Biochemist: The target is a thioesterase from an unclassified Helicobacter.

Target sequence: MDEITNTALSERNIALDINTKLAGELTHMSTGVAHLNFTPTEDMRLDNRLVSSGFIFNSASFCALSAVNKRNSLVIGADIKFLAPIELGYTIKFKANALQDDTKKIEVQVEGFLLDIKVFYGMFYIAVFDKGIFKLKKGES

Starting minibinder: GSDDLRELLEKYKRVSLAKQNIDLSEEEREDFRESVINFVKRVIRKYGDDEENREMIIEFIEELAENFPEEFKEVLEELQ

Predicted structure:
């Protein structure tokens, strides 16, 4: 493992239970940045050899969360566009760049490339919960 | 050889042509054009010494220009 690439798996603090066979493999992580390779499989078909867009979105979300890399963070919204239909047999390279670094609300730009052609872009809205997502005060109904 | 280039061009063309039915903004169209120009420069550099390969690359560009005339009208001039 090359120390120059900011060893993504050893420093990852989010999405620890994600199924990377569905979401893709991280190739780079640094402060506010993540890169990910996503190769759709037969299980991800919409019709014929077309990939269902939900799997593409899932990989983009994983990439966005990884760029933030904070415990107790969650995608709470996104504005996205699919710039080409995707077929099986290709690998999409995702690149995510977070626009803030020390806030509770973080916007992350995500781009997806296939053969260096942009096929996806979006802005992901990520919330960071300092005390955990599911912790509630006593007596709340 | 030429089989590798043919497969690469077919894959690239298929992804590129799939964009025909997407309503792209001006910025998105310019980005796409730039991506294709850069790709063509790379394949010419890597494969362009062989006459059969040059013919395949030219045919590829002509097919894209037929389907994306605004984006690729002058692509061959920019590559020379």
């Amino acid at each position: 493992m090359d120390e120059i690439t900011n060893t993504a798996l050893s420093e990852r603090n989010i999405a620890l239970d994600i199924n990377t066979k569905l979401a893709g493999e991280l190739t780079h992580m640094s402060t506010g940045v993540a890169h990910l390779n996503f190769t759709p499989t037969e299980d991800m078909r919409l019709d014929n050899r077309l990939v269902s867009s939900g799997f593409i979105f899932n990989s983009a979300s994983f990439c966005a969360l990884s760029a933030v890399n904070k415990r107790n963070s969650l995608v709470i919204g996104a504005d996205i566009k699919f710039l080409a239909p995707i077929e099986l047999g290709y690998t999409i390279k995702f690149k995510a760049n977070a626009l803030q670094d020390d806030t509770k609300k973080i916007e992350v730009q995500v781009e997806g490339f296939l053969l260096d052609i942009k096929v996806f872009y979006g802005m992901f809205y990520i919330a960071v919960f300092d005390k955990g997502i599911f912790k509630l005060k006593k007596g709340e109904s | 050889g030429s089989d590798d280039l043919r497969e690469l061009l077919e894959k690239y063309k298929r992804v590129s042509l799939a964009k025909q039915n997407i309503d792209l903004s001006e910025e998105e169209r310019e980005d796409f054009r730039e991506s294709v120009i850069n790709f063509v420069k790379r394949v010419i550099r890597k494969y362009g010494d062989d006459e059969e390969n040059r013919e395949m690359i030219i045919e590829f560009i002509e097919e894209l220009a037929e389907n994306f005339p605004e984006e690729f009208k002058e692509v061959l001039e920019e590559l020379q």

Structural biologist: Nothing here is measured; structures and outcomes alike are computed predictions.

Biochemist: Should I expect the binder mutations V15F/S25F to leave binding intact, or change it?

Structural biologist: Change it, much for the worse, the prediction says. V15, on the binder's first helix, nestles against target Y90, L114 and I117, while loop residue S25 only grazes target K81. The mutant cannot be placed reliably. Phenylalanine may be too large for the valine's site, though either mutation could be responsible. The starting design remains our reference until a mutant beats it.

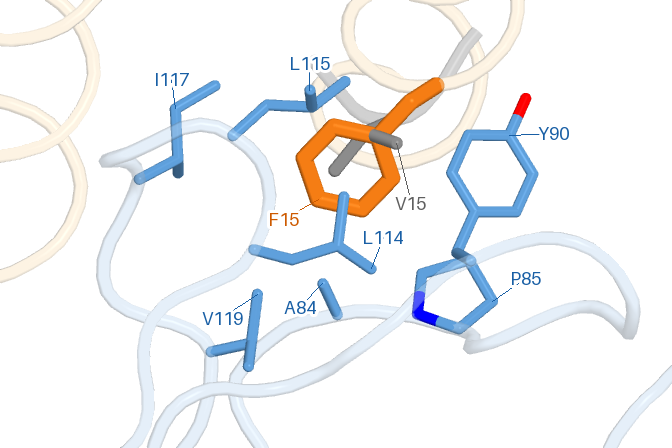
V15F, with the old side chain in gray, the new one in orange and target residues, including Y90, L114 and I117, in blue. In every panel, a dashed line is a polar contact in that particular model; the discussion ignores those that don't recur across predictions.

Biochemist: Is S16A/I22M a gain or a loss for binding?

Structural biologist: A predicted gain. In the binder's loop, I22 rests on target L83 alone, whereas methionine also reaches A84 and P85. Position 16 on the first helix just brushes target I117 either way, and binder K19 loses a hydrogen bond to the target's L83 backbone. The longer, flexible methionine plausibly covers more nonpolar surface, and alanine may steady the helix. Both mutations enter the reference.

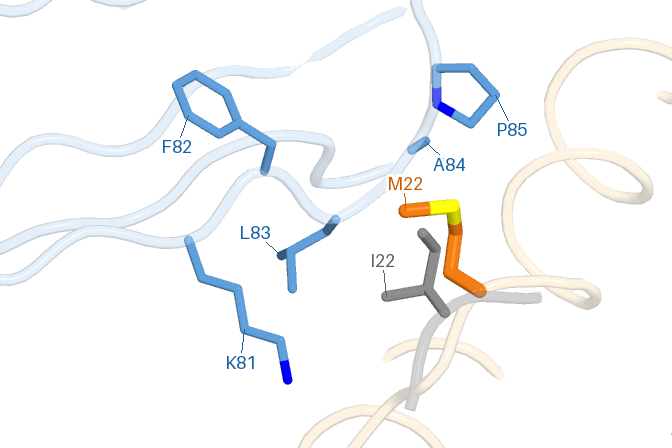
I22M beside target L83, A84 and P85.

Biochemist: How does Y12L/L24G compare with the reference in affinity?

Structural biologist: It is predicted to fall far short. Y12 on the binder's first helix lies against target L115 and I117, and L24 in its loop against target L83. No dependable bound arrangement emerges for the mutant. Both replacements remove packing surface, and glycine may also loosen the loop.

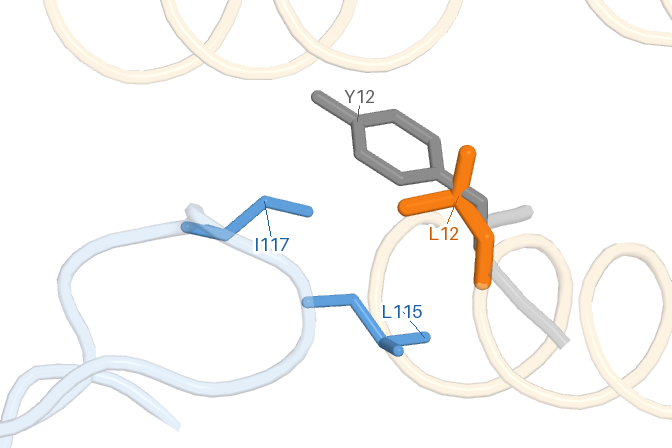
Y12L beside target L115 and I117.

Biochemist: Does V15I/K19A retain, exceed or fall short of the reference's binding?

Structural biologist: It falls short by a wide margin in the model. Isoleucine keeps the valine's partners and adds target L115. But K19, a turn along the binder helix, lies against target L83, A84 and I117 and hydrogen-bonds to the K118 backbone, while alanine scarcely reaches L83 and A84. I suspect that loss dominates, despite a new salt bridge from binder D31 to target K118.

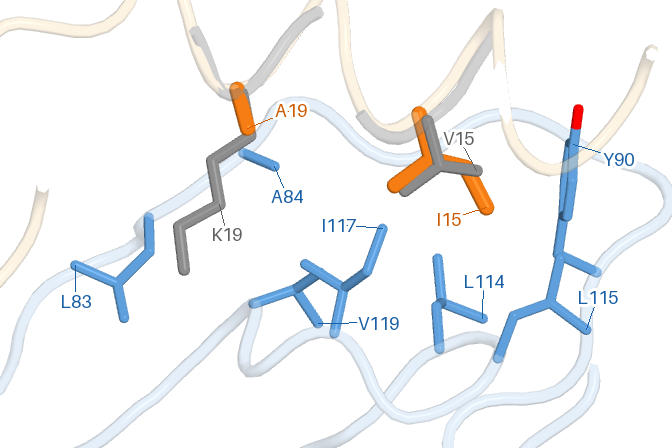
V15I/K19A with target L83, A84, Y90, L114 and I117.

Biochemist: Does M22W/E28L reduce affinity?

Structural biologist: Yes, predicted affinity decreases. Tryptophan keeps the methionine's contacts and adds packing and a backbone hydrogen bond with target F82. However, E28 on the binder's second helix touches target K81, L83 and Y121, with a salt bridge to K81 and a hydrogen bond to Y121. Leucine keeps only L83. The lost polar interactions may outweigh what tryptophan adds.

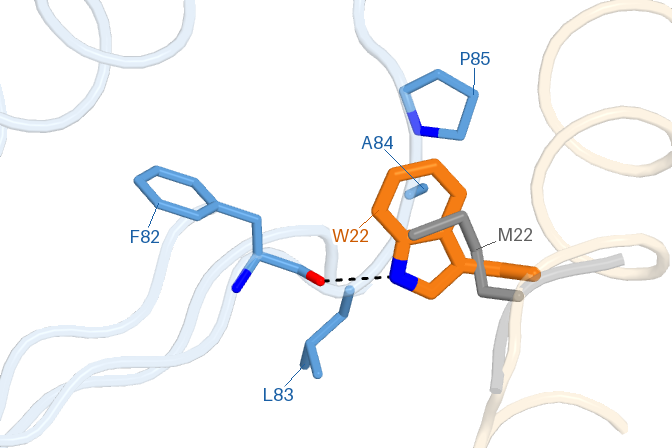
M22W alongside target F82, L83, A84 and P85.

Biochemist: Does K19E/E28K hurt binding?

Structural biologist: Yes, it is predicted to hurt severely, leaving no trustworthy placement of the binder. Glutamate at 19 cannot donate the lysine's hydrogen bond to the target's K118 backbone, and lysine at 28 would face a like charge in target K81. Swapping the two preserves net charge, but probably spoils both local pairings.

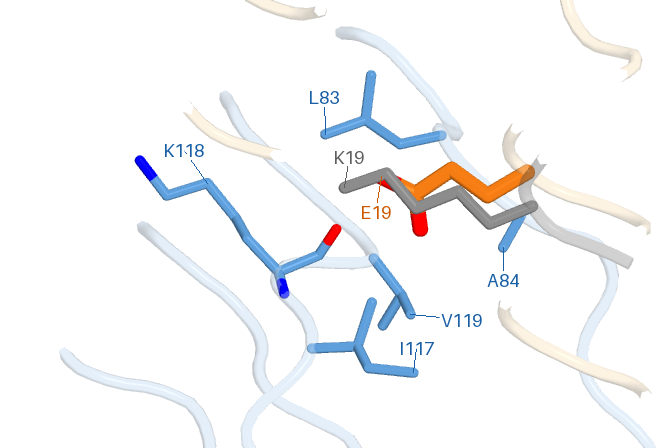
K19E near target L83, A84, I117 and K118.

Biochemist: Should I expect A18R/L24Y to change binding?

Structural biologist: Yes, the computed change is sharply for the worse. A18 on the binder's first helix sits against target P85; arginine keeps that contact and adds a salt bridge to target E87. Meanwhile, tyrosine at 24 hardly meets target L83, where leucine packs, and binder E28 loses its packing against target K81. Disturbance around the loop may cost more than an exposed salt bridge repays.

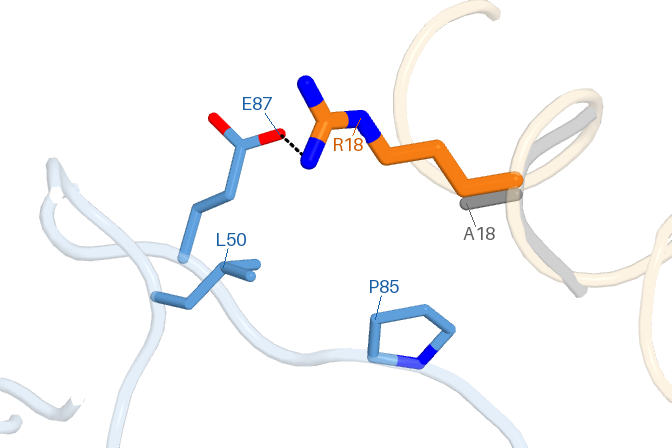
A18R with target L50, P85 and E87.

Biochemist: In your view, is E28W/S35H a gain or a loss?

Structural biologist: A large predicted loss. Tryptophan still contacts target L83 and Y121, but gives up the K81 salt bridge and the Y121 hydrogen bond. Farther along the binder's second helix, position 35 only skims target D116 with either residue. Binder K19 regains its bond to the target's L83 backbone, yet neither that nor aromatic bulk appears to make up for the carboxylate.

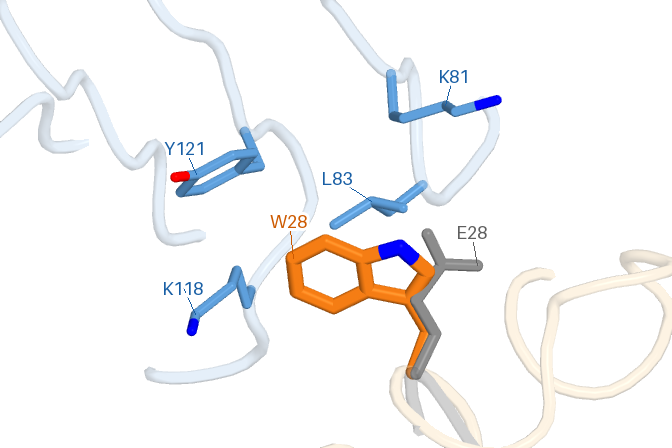
E28W among target K81, L83, K118 and Y121.

Biochemist: How does D31L/F32Y compare with the reference?

Structural biologist: Its modelled binding is far poorer. On the binder's second helix, D31 is at the edge of contact with target K118, and F32 leans on target I117. The mutant's position is too uncertain to read contacts from. The added hydroxyl may fit badly, or losing a negative charge near that lysine may matter.

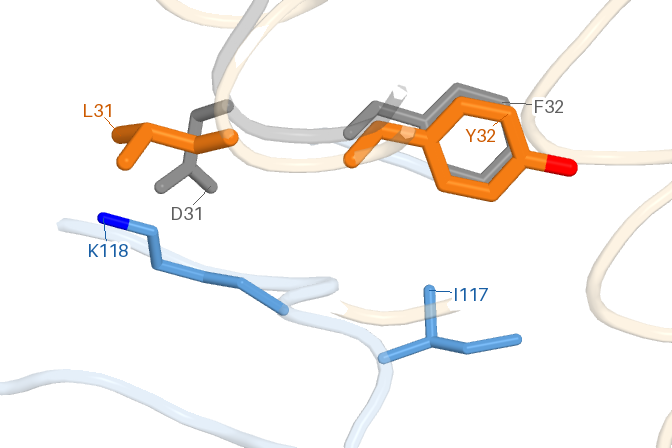
D31L/F32Y opposite target I117 and K118.

Biochemist: Does L24I/E28K match, exceed or fall short of the reference's binding?

Structural biologist: It is expected to fall far short. Neither new side chain holds a consistent contact, so position 24 loses target L83, and position 28 loses target K81, L83 and Y121. Repulsion from K81 is again plausible, and isoleucine's branching near the backbone may not reproduce leucine's fit.

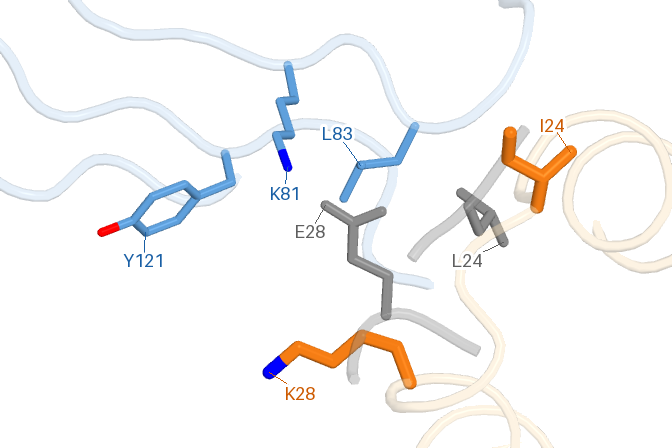
L24I/E28K with target K81, L83 and Y121.

Biochemist: Does A16S/E28Y lower affinity?

Structural biologist: Yes, computed affinity drops. Restoring serine at 16 leaves the marginal contact with target I117 as it is. Tyrosine at 28 lies against target K81 and L83, but lacks the glutamate's salt bridge and hydrogen bond. That suggests packing alone is insufficient here, though serine could also weaken the helix.

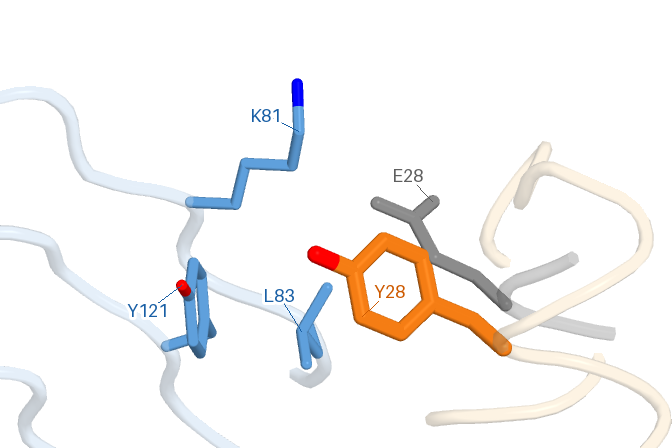
E28Y beside target K81, L83 and Y121.

Biochemist: Does Y12L/A18L hurt binding?

Structural biologist: Yes, according to the prediction. Leucine at 12 still meets target L115 and I117, leucine at 18 adds target E87 to the P85 contact, and binder K19 recovers its bond to the target's L83 backbone. These contacts don't explain the decline.

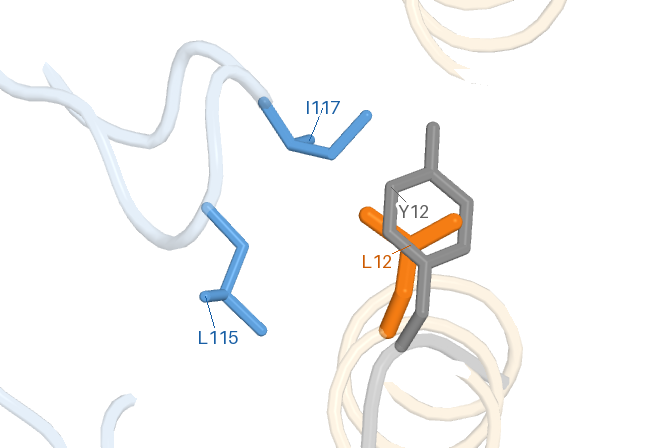
Y12L with target L115 and I117.

Biochemist: Will A18N/F32L leave binding intact, or change it?

Structural biologist: Change it, for the better, in the model. Asparagine rests on target P85 as alanine does, while leucine at 32 makes less contact with target I117 than phenylalanine. No new interaction accounts for the gain, and I cannot credit either mutation alone. Both join S16A/I22M in the reference.

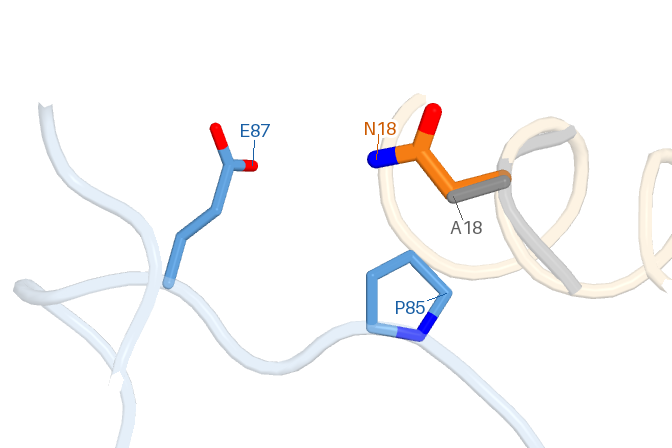
A18N next to target P85 and E87.

Biochemist: Is K11Y/L24V a gain or a loss?

Structural biologist: A heavy loss is predicted. K11 on the binder's first helix lies along target Y90 and hydrogen-bonds to the G89 backbone. Tyrosine contacts target Y90 and L115 but drops that bond. Valine at 24 packs more closely on target L83, which leucine now only brushes.

Elsewhere, binder V15 loses target Y90, and binder E28 switches its salt bridge from target K81 to K118. Binder R14 gains a hydrogen bond to target Y90, and binder L32 closes on target I117. I read this as a rearranged interface whose new contacts fail to replace the old.

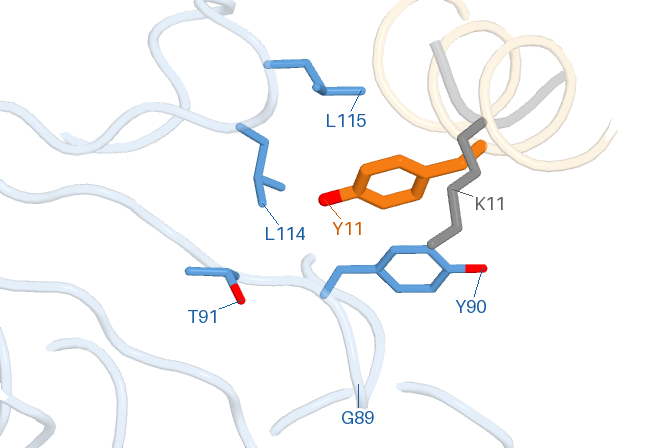
K11Y near target G89, Y90 and L115.

Biochemist: How does the affinity of Y12M/L32W compare with the reference's?

Structural biologist: It is predicted to be much lower. Methionine keeps contact with target L115 and I117, and tryptophan presses on I117, which leucine hardly reaches. Binder N18 gains a hydrogen bond to target E87, and binder K19 gains one to the target's L83 backbone, plus contact with I117. But binder R14, V15 and K19 lose their packing on target E87, I117 and L83, respectively. The bulky tryptophan may be displacing the first helix.

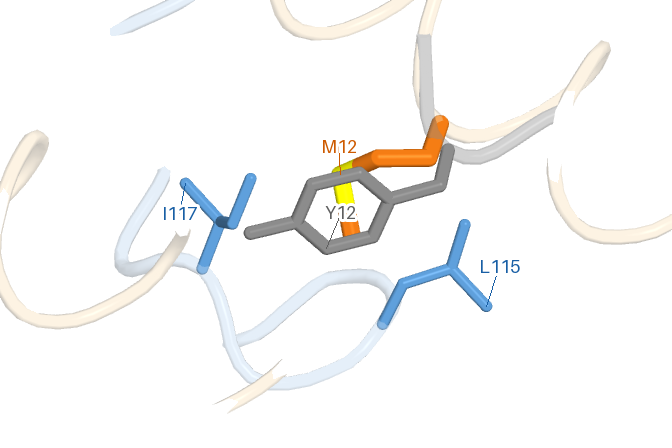
Y12M beside target L115 and I117.

Biochemist: Does A16F/K19T retain, exceed or fall short of the reference's binding?

Structural biologist: It falls short in the prediction. Even phenylalanine at 16 only grazes target I117. Threonine at 19 loses the hydrogen bond to the target's K118 backbone and makes just glancing contact with L83, A84 and I117. Binder L24 and L32 gain packing on target L83 and I117, and binder D31 pairs with target K118, but apparently these cannot replace lysine's reach.

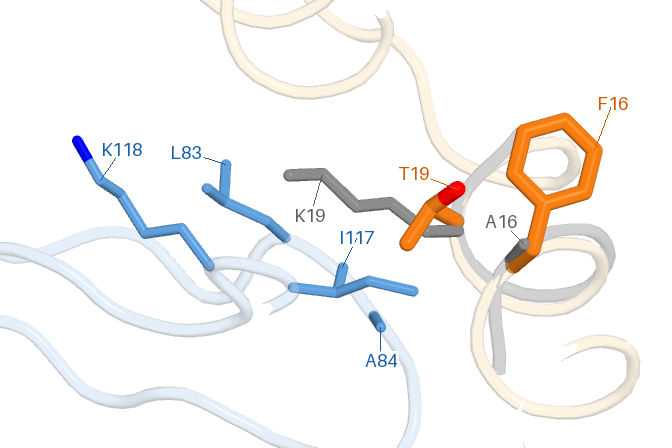
A16F/K19T with target L83, A84, I117 and K118.

Biochemist: Does L8A/Y12S reduce affinity?

Structural biologist: Yes, modelled affinity decreases steeply. Position 8 on the binder's first helix scarcely touches target L115 before or after. Serine at 12 keeps target L115 but loses I117. Binder N18 gains a hydrogen bond to target E87, and binder S35 and R42 gain packing on target I117 and D116. Serine probably covers the hydrophobic patch poorly, and shrinking both side chains may also weaken the binder's own fold.

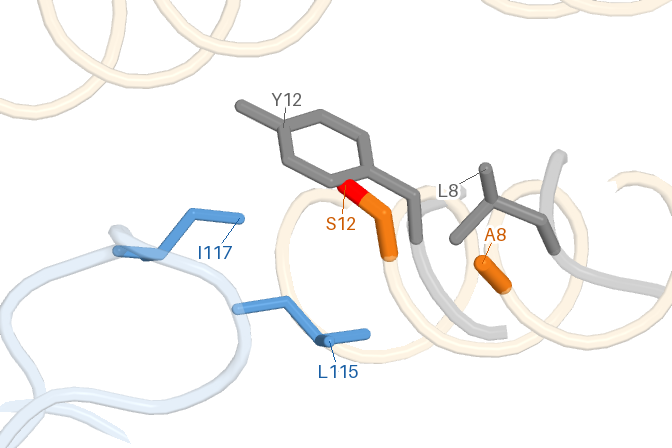
L8A/Y12S near target L115 and I117.

Biochemist: Which design is best overall?

Structural biologist: The one carrying S16A/A18N/I22M/F32L, which is predicted to bind far better than the start and has a confidently modelled interface.

Final sequence: GSDDLRELLEKYKRVALNKQNMDLSEEEREDLRESVINFVKRVIRKYGDDEENREMIIEFIEELAENFPEEFKEVLEELQ

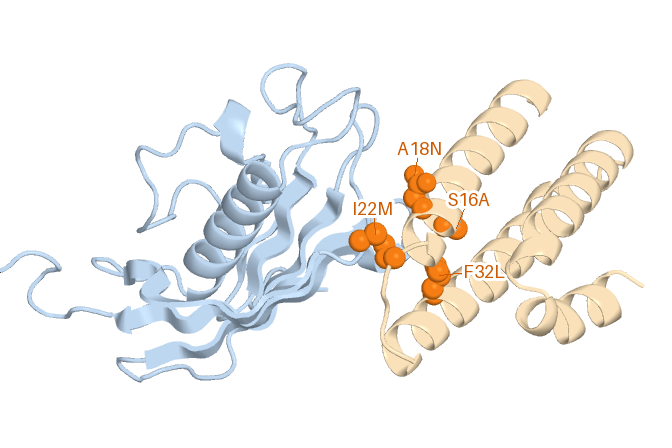
The whole final complex, with the target in pale blue, the binder in pale orange and the side chains of S16A/A18N/I22M/F32L as orange spheres.

Biochemist: What does this target want from a binder?

Structural biologist: Every mutant changes two positions, so individual preferences are inferences. The predictions favor a first helix that covers the target's hydrophobic Y90, L114, L115 and I117, using tyrosine at binder position 12 and a compact valine at 15. They favor lysines at 11 and 19, whose long chains pack while donating hydrogen bonds to the target backbone at G89 and K118. A flexible, nonpolar methionine at 22 suits target A84 and P85, and asparagine at 18 does well together with leucine at 32.

Around that patch, they favor complementary charge, especially binder E28 against target K81. Binder R14 and R42 also pair with target E87 and D116, though no mutant tests them.

The predictions argue against shortening binder K19, removing or reversing the charge at 28, replacing Y12 or L24, enlarging V15, or putting tyrosine or tryptophan at 32. Several mutants add contacts and still fare worse, so the favored approach is to extend the packing while keeping the existing anchors in place.